Minibinder design against a Streptomyces restriction endonuclease

The target was a restriction endonuclease from Streptomyces, or possibly one domain of it.

Target sequence: MSATGFEQACAELLARDGFRRPKRVGGAGDLGVDITVRDDEERLLIVQCKQYQSPVGSGHVQKFNGTARPHHGADLPIMIALNGFTQPAIDFAQHHQLILMGRPELKRWAHGEHLYDVLGIQSTTR

The site was a largely helical surface combining small and hydrophobic residues with charged side chains and neighbouring loops. The binder was a 66-residue miniprotein that initially faced it with its fourth helix. All structures and binding outcomes described here were computed, not measured.

Starting binder sequence: MSDKELAEKAIRYFFKDDEKAAEKYIKKLAKRGLKSFKILAELFKGGYEPENIAKLMIFIALILNQ

Structure prediction before any mutation:
């Protein structure tokens, strides 16, 4: 499946969960952001999707950290990696409050759980 | 077995919660190339809610990117 197809599927699951104004922002010039949505509290979710065959390393997470909040104003920066993340990437994300989703989280999300339940995020609109 | 038949079996088994069988047919379809996945998309366009399409697409991504 192409990267565009995976991004579209994620956007559809966000719509299923009630997130509003989904916008696919891929392509050149968006600094690695793939999807933006807002929740009912007007929080901005910034989502980047990686279909790498190997775990995503800290370099990619560091780039995401430098763009999601400072450039796009994200309230909830989320990176999704089909084959997970290296331990240095996980450590960096924890230190910088970046949200990482691997295969187990994706399976739960696709199966029907709300994104915020999968990630343990507090919401008044669930 | 035709590409259409492989796609139909993949869809049928996935929604019957037989993920092993669905995976088998998805892998067979993947060996046939991108044209074959277009047939899968055409079958979905005709009869499934976007949520169910997304669920299957994530399943396919998880299988093909192991």
């Amino acid at each position: 499946m192409s990267a565009t197809g995976f991004e579209q599927a994620c956007a559809e699951l966000l719509a299923r969960d009630g997130f509003r104004r989904p916008k696919r922002v891929g392509g050149a010039g968006d600094l690695g952001v793939d999807i933006t949505v807002r929740d009912d509290e007007e929080r901005l979710l910034i989502v980047q999707c990686k279909q790498y065959q190997s775990p995503v390393g800290s370099g990619h997470v560091q780039k995401f950290n430098g763009t999601a909040r400072p450039h796009h104003g994200a309230d909830l920066p989320i990176m999704i990696a089909l084959n997970g993340f290296t331990q240095p990437a996980i450590d960096f994300a924890q230190h910088h409050q970046l949200i990482l989703m691997g295969r187990p989280e994706l399976k739960r999300w696709a199966h029907g759980e709300h994104l915020y339940d999968v990630l343990g995020i507090q919401s008044t609109t669930r | 077995m035709s590409d259409k038949e492989l796609a139909e079996k993949a869809i049928r088994y996935f929604f019957k919660d037989d993920e092993k069988a669905a995976e088998k047919y998805i892998k067979k379809l993947a060996k046939r190339g991108l044209k074959s996945f277009k047939i899968l998309a055409e079958l979905f366009k005709g009869g499934y809610e976007p949520e169910n399409i997304a669920k299957l697409m994530i399943f396919i991504a998880l299988i093909l990117n192991q």

In the starting model, binder E51 lay against target R16, A54 against target A9, E12 and L13, and I58 against target A9 and A110. Further along the helix, binder M57, I60 and A61 met target M1, while A61, L62 and N65 gathered around target L82. Each candidate was made from the best design so far, called the reference, and compared with it. Mutations always refer to the binder.

Candidate 1. E51A came out about level with the starting design in the prediction. The binder's glutamate, on helix 4, had rested against target R16, and the alanine still reached that residue. Glutamate beside arginine might suggest an important charge pair, but removing the carboxylate made little difference, so it probably contributed little here. The reference stayed as it was.

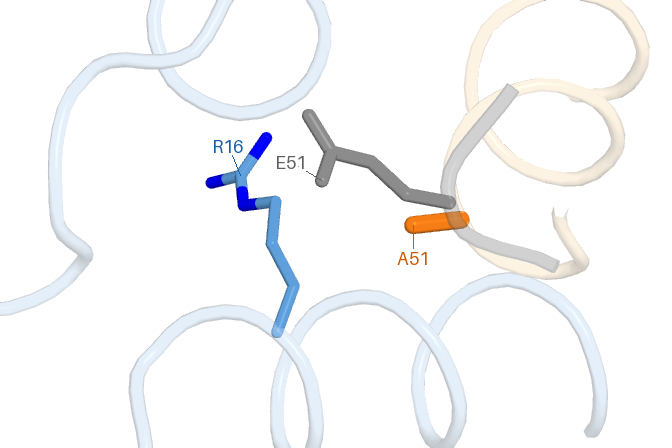
E51A beside target R16, with the old side chain in gray, the new one in orange and target residues in blue, as in the other close-ups. Throughout, dashed lines are the polar contacts of just the one model drawn; the text counts only contacts that most of the models share.

Candidate 2. P50V, K55R and I58M together came out behind in the prediction. All three were on helix 4, where P50 had grazed target E12, K55 had grazed target A110 and H111, and I58 had sat against target A9 and A110. The variant could not be placed on the target with confidence, leaving no new contacts to interpret. A flexible methionine may have fitted poorly, or losing proline may have altered the start of the helix, but the effects could not be separated. None of the mutations was kept.

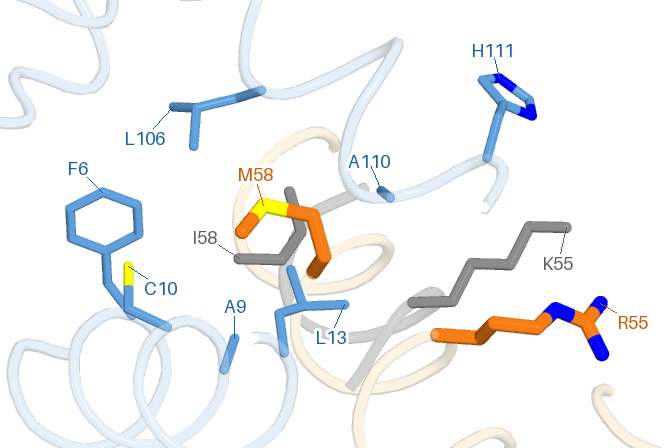
I58M and K55R, with target residues including A9, L13, L106, A110 and H111.

Candidate 3. The combination of F15L, I58V and A61T also fell behind the reference in the prediction. Binder F15, on helix 1, had made no lasting contact with the target, whereas I58 had touched target A9 and A110, and A61 target M1 and L82. No reliable binding arrangement emerged. The set shortened one hydrophobic contact residue, put a hydroxyl into a nonpolar patch and may have disturbed the binder's own packing. Any of these could have mattered, and the set was dropped.

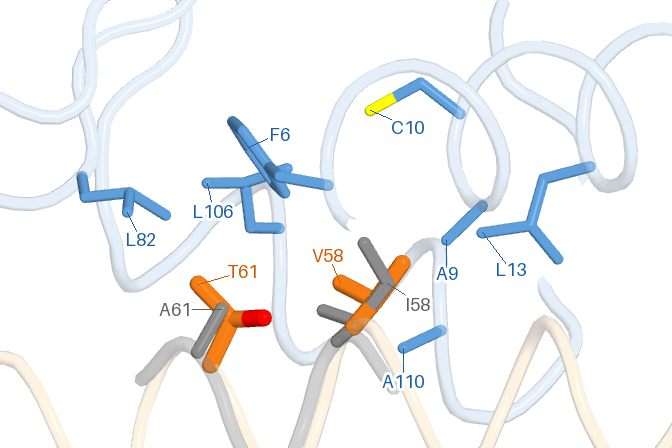
I58V and A61T, with target residues including F6, A9, L13, L82 and A110.

Candidate 4. With A54T alone, the design came out behind in the prediction. The binder's alanine had nestled among target A9, E12 and L13, and with threonine there the model no longer settled on a dependable complex. Threonine branches close to the backbone and is less suited to helices than alanine. The likely reading was that the two helices approached too closely here to admit the extra bulk. Alanine was retained.

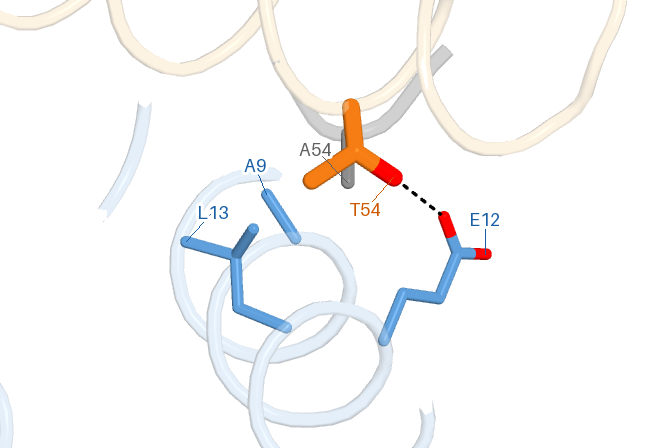
A54T beside target A9, E12 and L13.

Candidate 5. A61L came out ahead in the prediction. Alanine at this helix 4 position had touched target M1 and L82, and leucine kept those contacts while extending to target F6. Methionine, phenylalanine and leucine form a greasy patch, and the longer side chain probably filled space that a methyl group had left empty. Leucine also sits comfortably in a helix. This design became the reference.

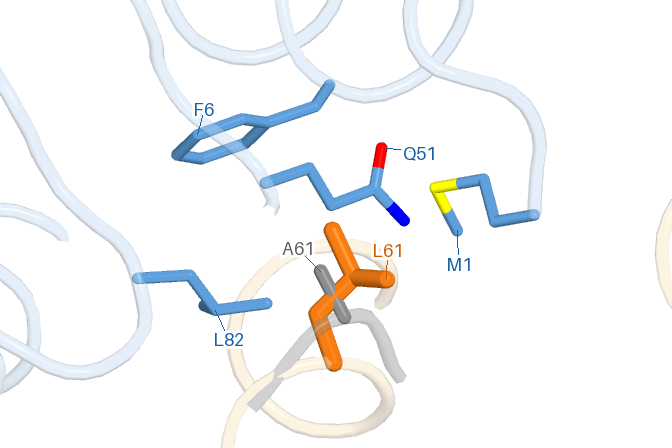
A61L with target M1, F6, Q51 and L82.

Candidate 6. I58V, made on the new reference, ended up behind in the prediction. In that reference, binder I58 spanned target A9, L13, L106 and A110, but valine held on to A110 alone. Binder L62 picked up a contact with target L106, evidently without making up the difference. Valine is one carbon shorter than isoleucine, and in this setting it seemed to leave the hydrophobic surface less well covered. The reference kept I58.

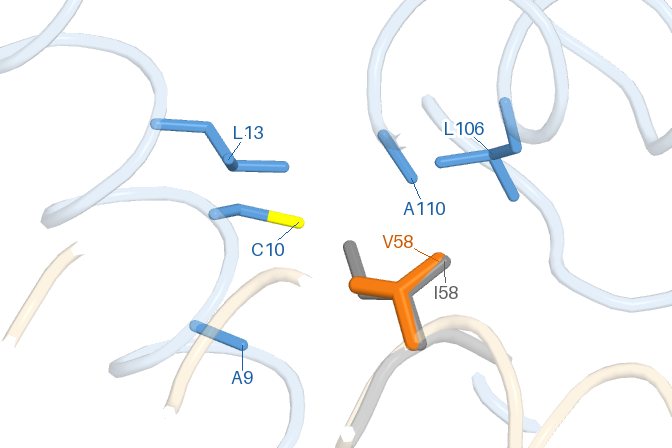
I58V with target A9, C10, L13, L106 and A110.

Candidate 7. The prediction put L61S behind the reference. Serine still touched target L82 but lost the leucine's contacts with target M1 and F6. A short, polar side chain can neither reach across such a patch nor offer it much nonpolar surface. Together with candidate 5, this suggested that position 61 benefited from hydrophobic bulk, and leucine stayed.

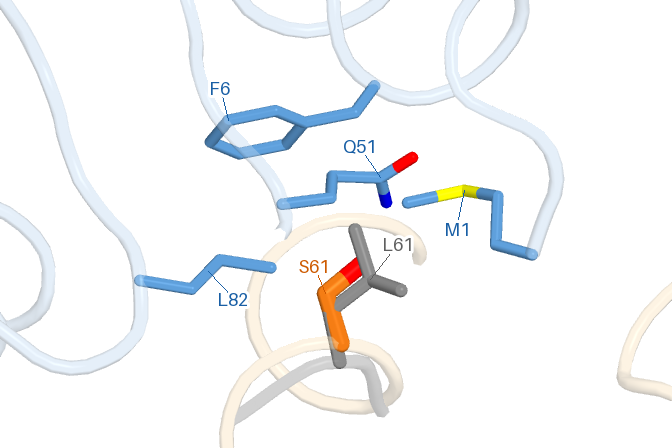
L61S with target M1, F6, Q51 and L82.

Candidate 8. Q66W came out behind in the prediction. The glutamine, the binder's last residue, lay just beyond helix 4 and only brushed target N83 and R103. With tryptophan, the binder's position on the target became uncertain. A large ring may have been hard to accommodate at this polar edge, although the faint original contacts did not explain the result. The mutation was discarded.

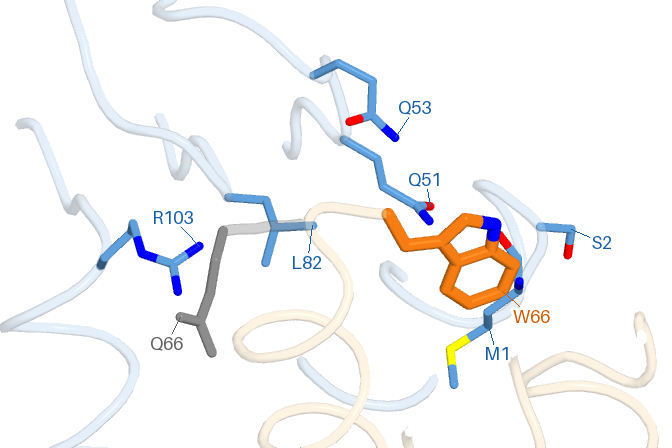
Q66W laid onto the earlier design's pose, with target residues including Q51, Q53, L82 and R103.

Candidate 9. E19D, K55R and I58V together moved the design ahead in the prediction. On binder helix 2, E19 had hydrogen-bonded to target H111. The shorter aspartate kept that bond, lay against H111 and K107, and formed a salt bridge with K107. On helix 4, K55 had only skimmed target L13, R16 and A110, whereas arginine settled against L13, A110 and H111 and hydrogen-bonded to the backbone of the latter two. Its guanidinium group is well suited to the carbonyls exposed at the end of a helix. Binder V58 touched target L106 and A110 but lacked the isoleucine's reach to A9 and L13. Elsewhere, binder F14 gained contact with target A110 and H111, and binder D17 a hydrogen bond to H111. Since I58V alone had lost ground, the gain probably came from one or both of its partners, perhaps with R55 covering L13 in its place. Neither was tested alone, however, and K55R had also been part of the losing candidate 2. All three mutations entered the reference.

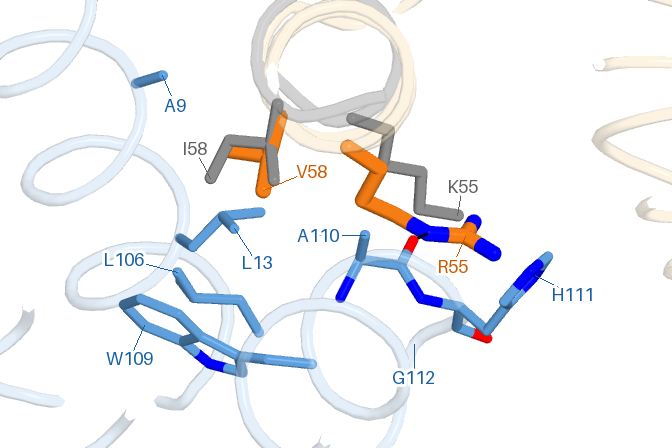
K55R and I58V, with target residues including L13, L106, A110 and H111.

Candidate 10. A54E came out far behind in the prediction. The alanine's close fit against target A9, E12 and L13 gave way to a complex that could not be modelled with confidence. Glutamate would bring both bulk and a negative charge into a tight space beside target E12. As with threonine in candidate 4, crowding was a plausible cause, here perhaps compounded by repulsion. The reference was unchanged.

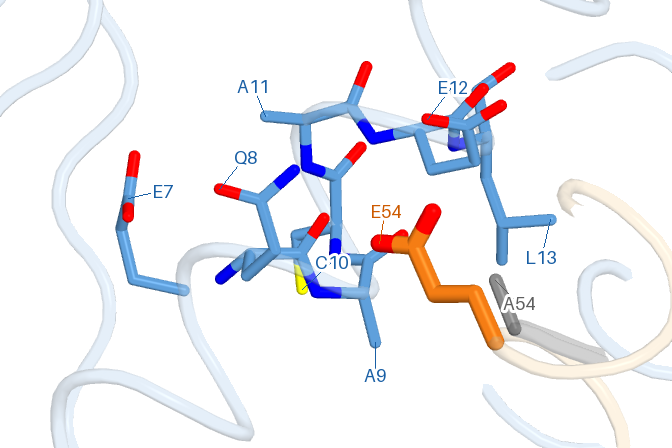
A54E laid onto the earlier design's pose, with target residues including A9, E12 and L13.

Candidate 11. Combining D19N, R55D and L62H left the design far behind in the prediction, and no trustworthy pose was found. Asparagine removed the charge that binder D19 had paired with target K107. Aspartate could not donate the hydrogen bonds that R55 had made to the backbone of target A110 and H111. Histidine put a polar ring where L62 had lain among target L82, R103, L106 and K107. Each was a plausible liability, but none could be singled out, and none was carried forward.

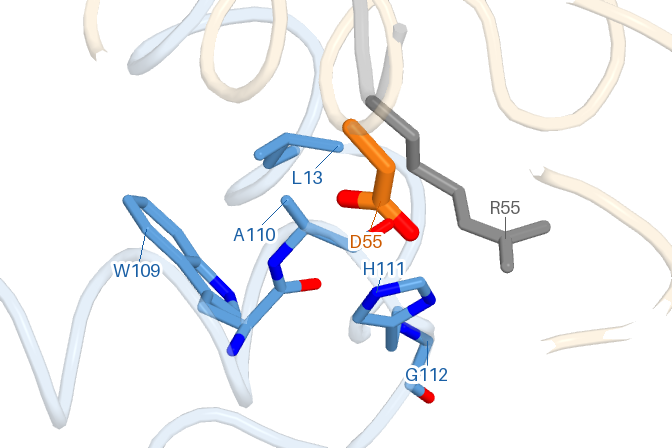
R55D laid onto the earlier design's pose, with target L13, W109, A110, H111 and G112.

Candidate 12. D17T, R55L and F59E likewise came out far behind in the prediction. Binder D17, in a loop, had hydrogen-bonded to target H111, R55 had bonded to the backbone of target A110 and H111, and F59 had lightly touched target K107, A110 and H111. The variant had no convincing placement. Leucine cannot make side-chain hydrogen bonds, and glutamate in place of phenylalanine may have weakened the binder's own hydrophobic packing. The loss was consistent with a role for R55 without isolating it, and the reference stood.

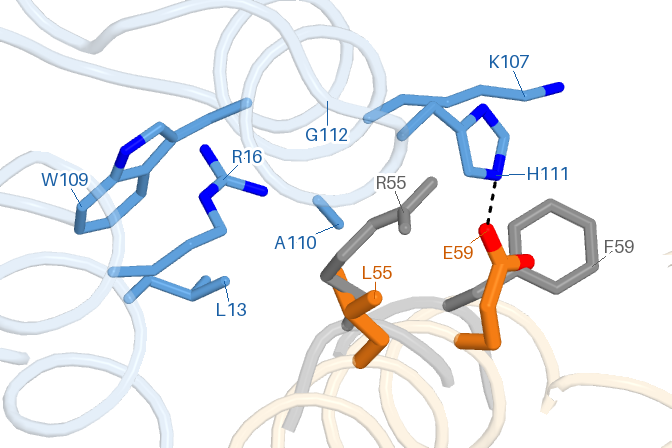
R55L and F59E, with target residues including L13, K107, A110 and H111.

Candidate 13. In the prediction, D19W came out ahead. The aspartate's salt bridge to target K107 and hydrogen bond to target H111 disappeared, and the tryptophan lay against H111 instead. Binder F59 also closed onto H111, while binder F14 and D17 lost their contacts in that area. Exposed polar pairs often yield little because they compete with water, so covering the histidine with aromatic rings may have been worth more than the bonds given up. The design with W19 became the reference.

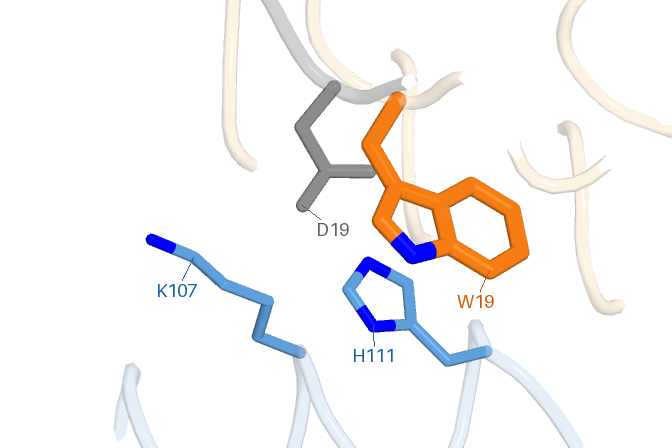
D19W with target K107 and H111.

Candidate 14. S2T finished about even with the reference in the prediction. Neither serine nor threonine, in the loop at the binder's N-terminus, made a persistent contact with the target. A conservative swap away from the interface would be expected to matter little, and the reference kept its serine.

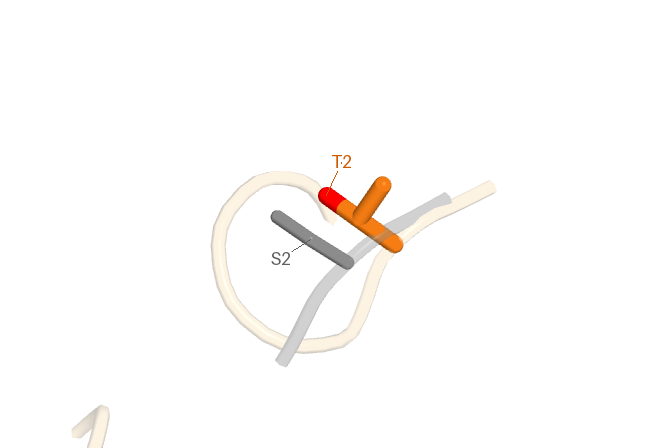
S2T, with no target residue close enough to be drawn.

Candidate 15. E49T came out far behind in the prediction. This position, in the loop leading into helix 4, had no stable target contact before or after. Other contacts shifted, however: binder W19 left target H111, P50 left target E12, and F59 gained target K107 and A110. Binder E51 also moved away from the like charge of target E12, which by itself should have helped. The loop may have influenced how the helix was presented, but the contacts did not account for so large a loss. Glutamate was kept.

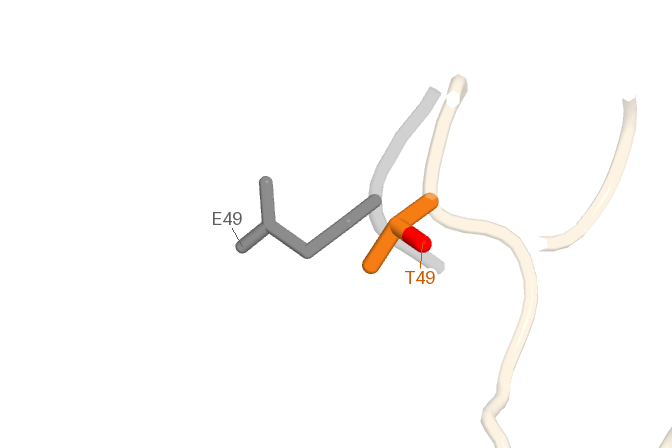
E49T, with no target residue close enough to be drawn.

Candidate 16. W19D, A30G and L61T together fell far behind in the prediction. Binder D19 touched and hydrogen-bonded to target H111, and binder F14, D17 and R55 gained contacts with that histidine as F59 lost its own. Position 30, on helix 2, stayed clear of the target, although glycine tends to destabilize helices. Binder T61 kept target F6 and L82 but lost M1, and binder N65 lost its backbone hydrogen bond to target R103. Undoing candidate 13 presumably cost something, and a smaller, more polar residue at 61 fitted the pattern of candidate 7, but the shares were unknown. The mutations were not kept.

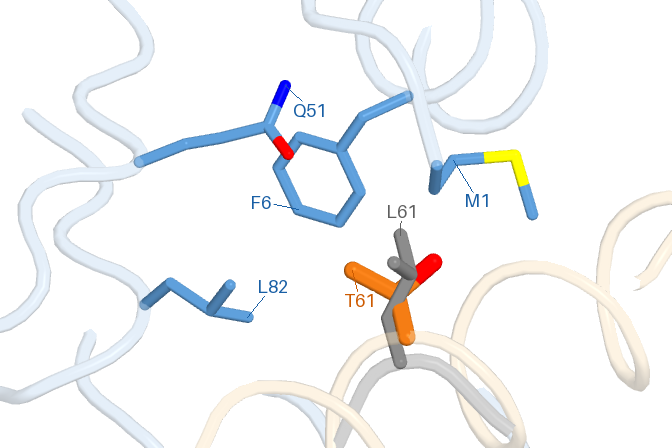
L61T with target M1, F6, Q51 and L82.

The best design overall was candidate 13, which differed from the start by E19W, K55R, I58V and A61L. It came out far ahead of the starting design in the prediction, and its interface was modelled with confidence.

Final binder sequence: MSDKELAEKAIRYFFKDDWKAAEKYIKKLAKRGLKSFKILAELFKGGYEPENIARLMVFILLILNQ

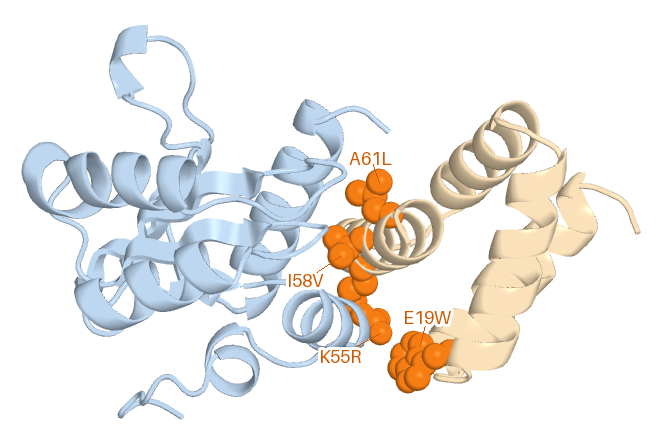
The whole final complex, with the target in pale blue, the binder in pale orange and the side chains that differ from the start as orange spheres.

Against this target, the predictions favored a helix with a mostly hydrophobic face and side chains sized to each spot. Binder position 54 needed to stay small against target A9, E12 and L13, where alanine beat both threonine and glutamate. Position 61 did best with leucine reaching target M1, F6 and L82, flanked by M57 on target M1 and by L62 and N65 around target L82 and R103. Position 58 held a branched hydrophobic residue against target L106 and A110, with valine succeeding only alongside other mutations. At the end of the target helix, the favored design had R55 bonding to the backbone of A110 and H111, though its contribution was never isolated. It also had W19 and F59 against target H111, with tryptophan preferred to aspartate at 19.

The predictions argued against added bulk or charge at binder position 54, small polar residues at 61, tryptophan at 66 and, with less certainty, replacing R55. The tested changes at positions 2 and 51 made little difference, but threonine at 49 was strongly disfavored, so a lack of target contact did not make a position safe to change.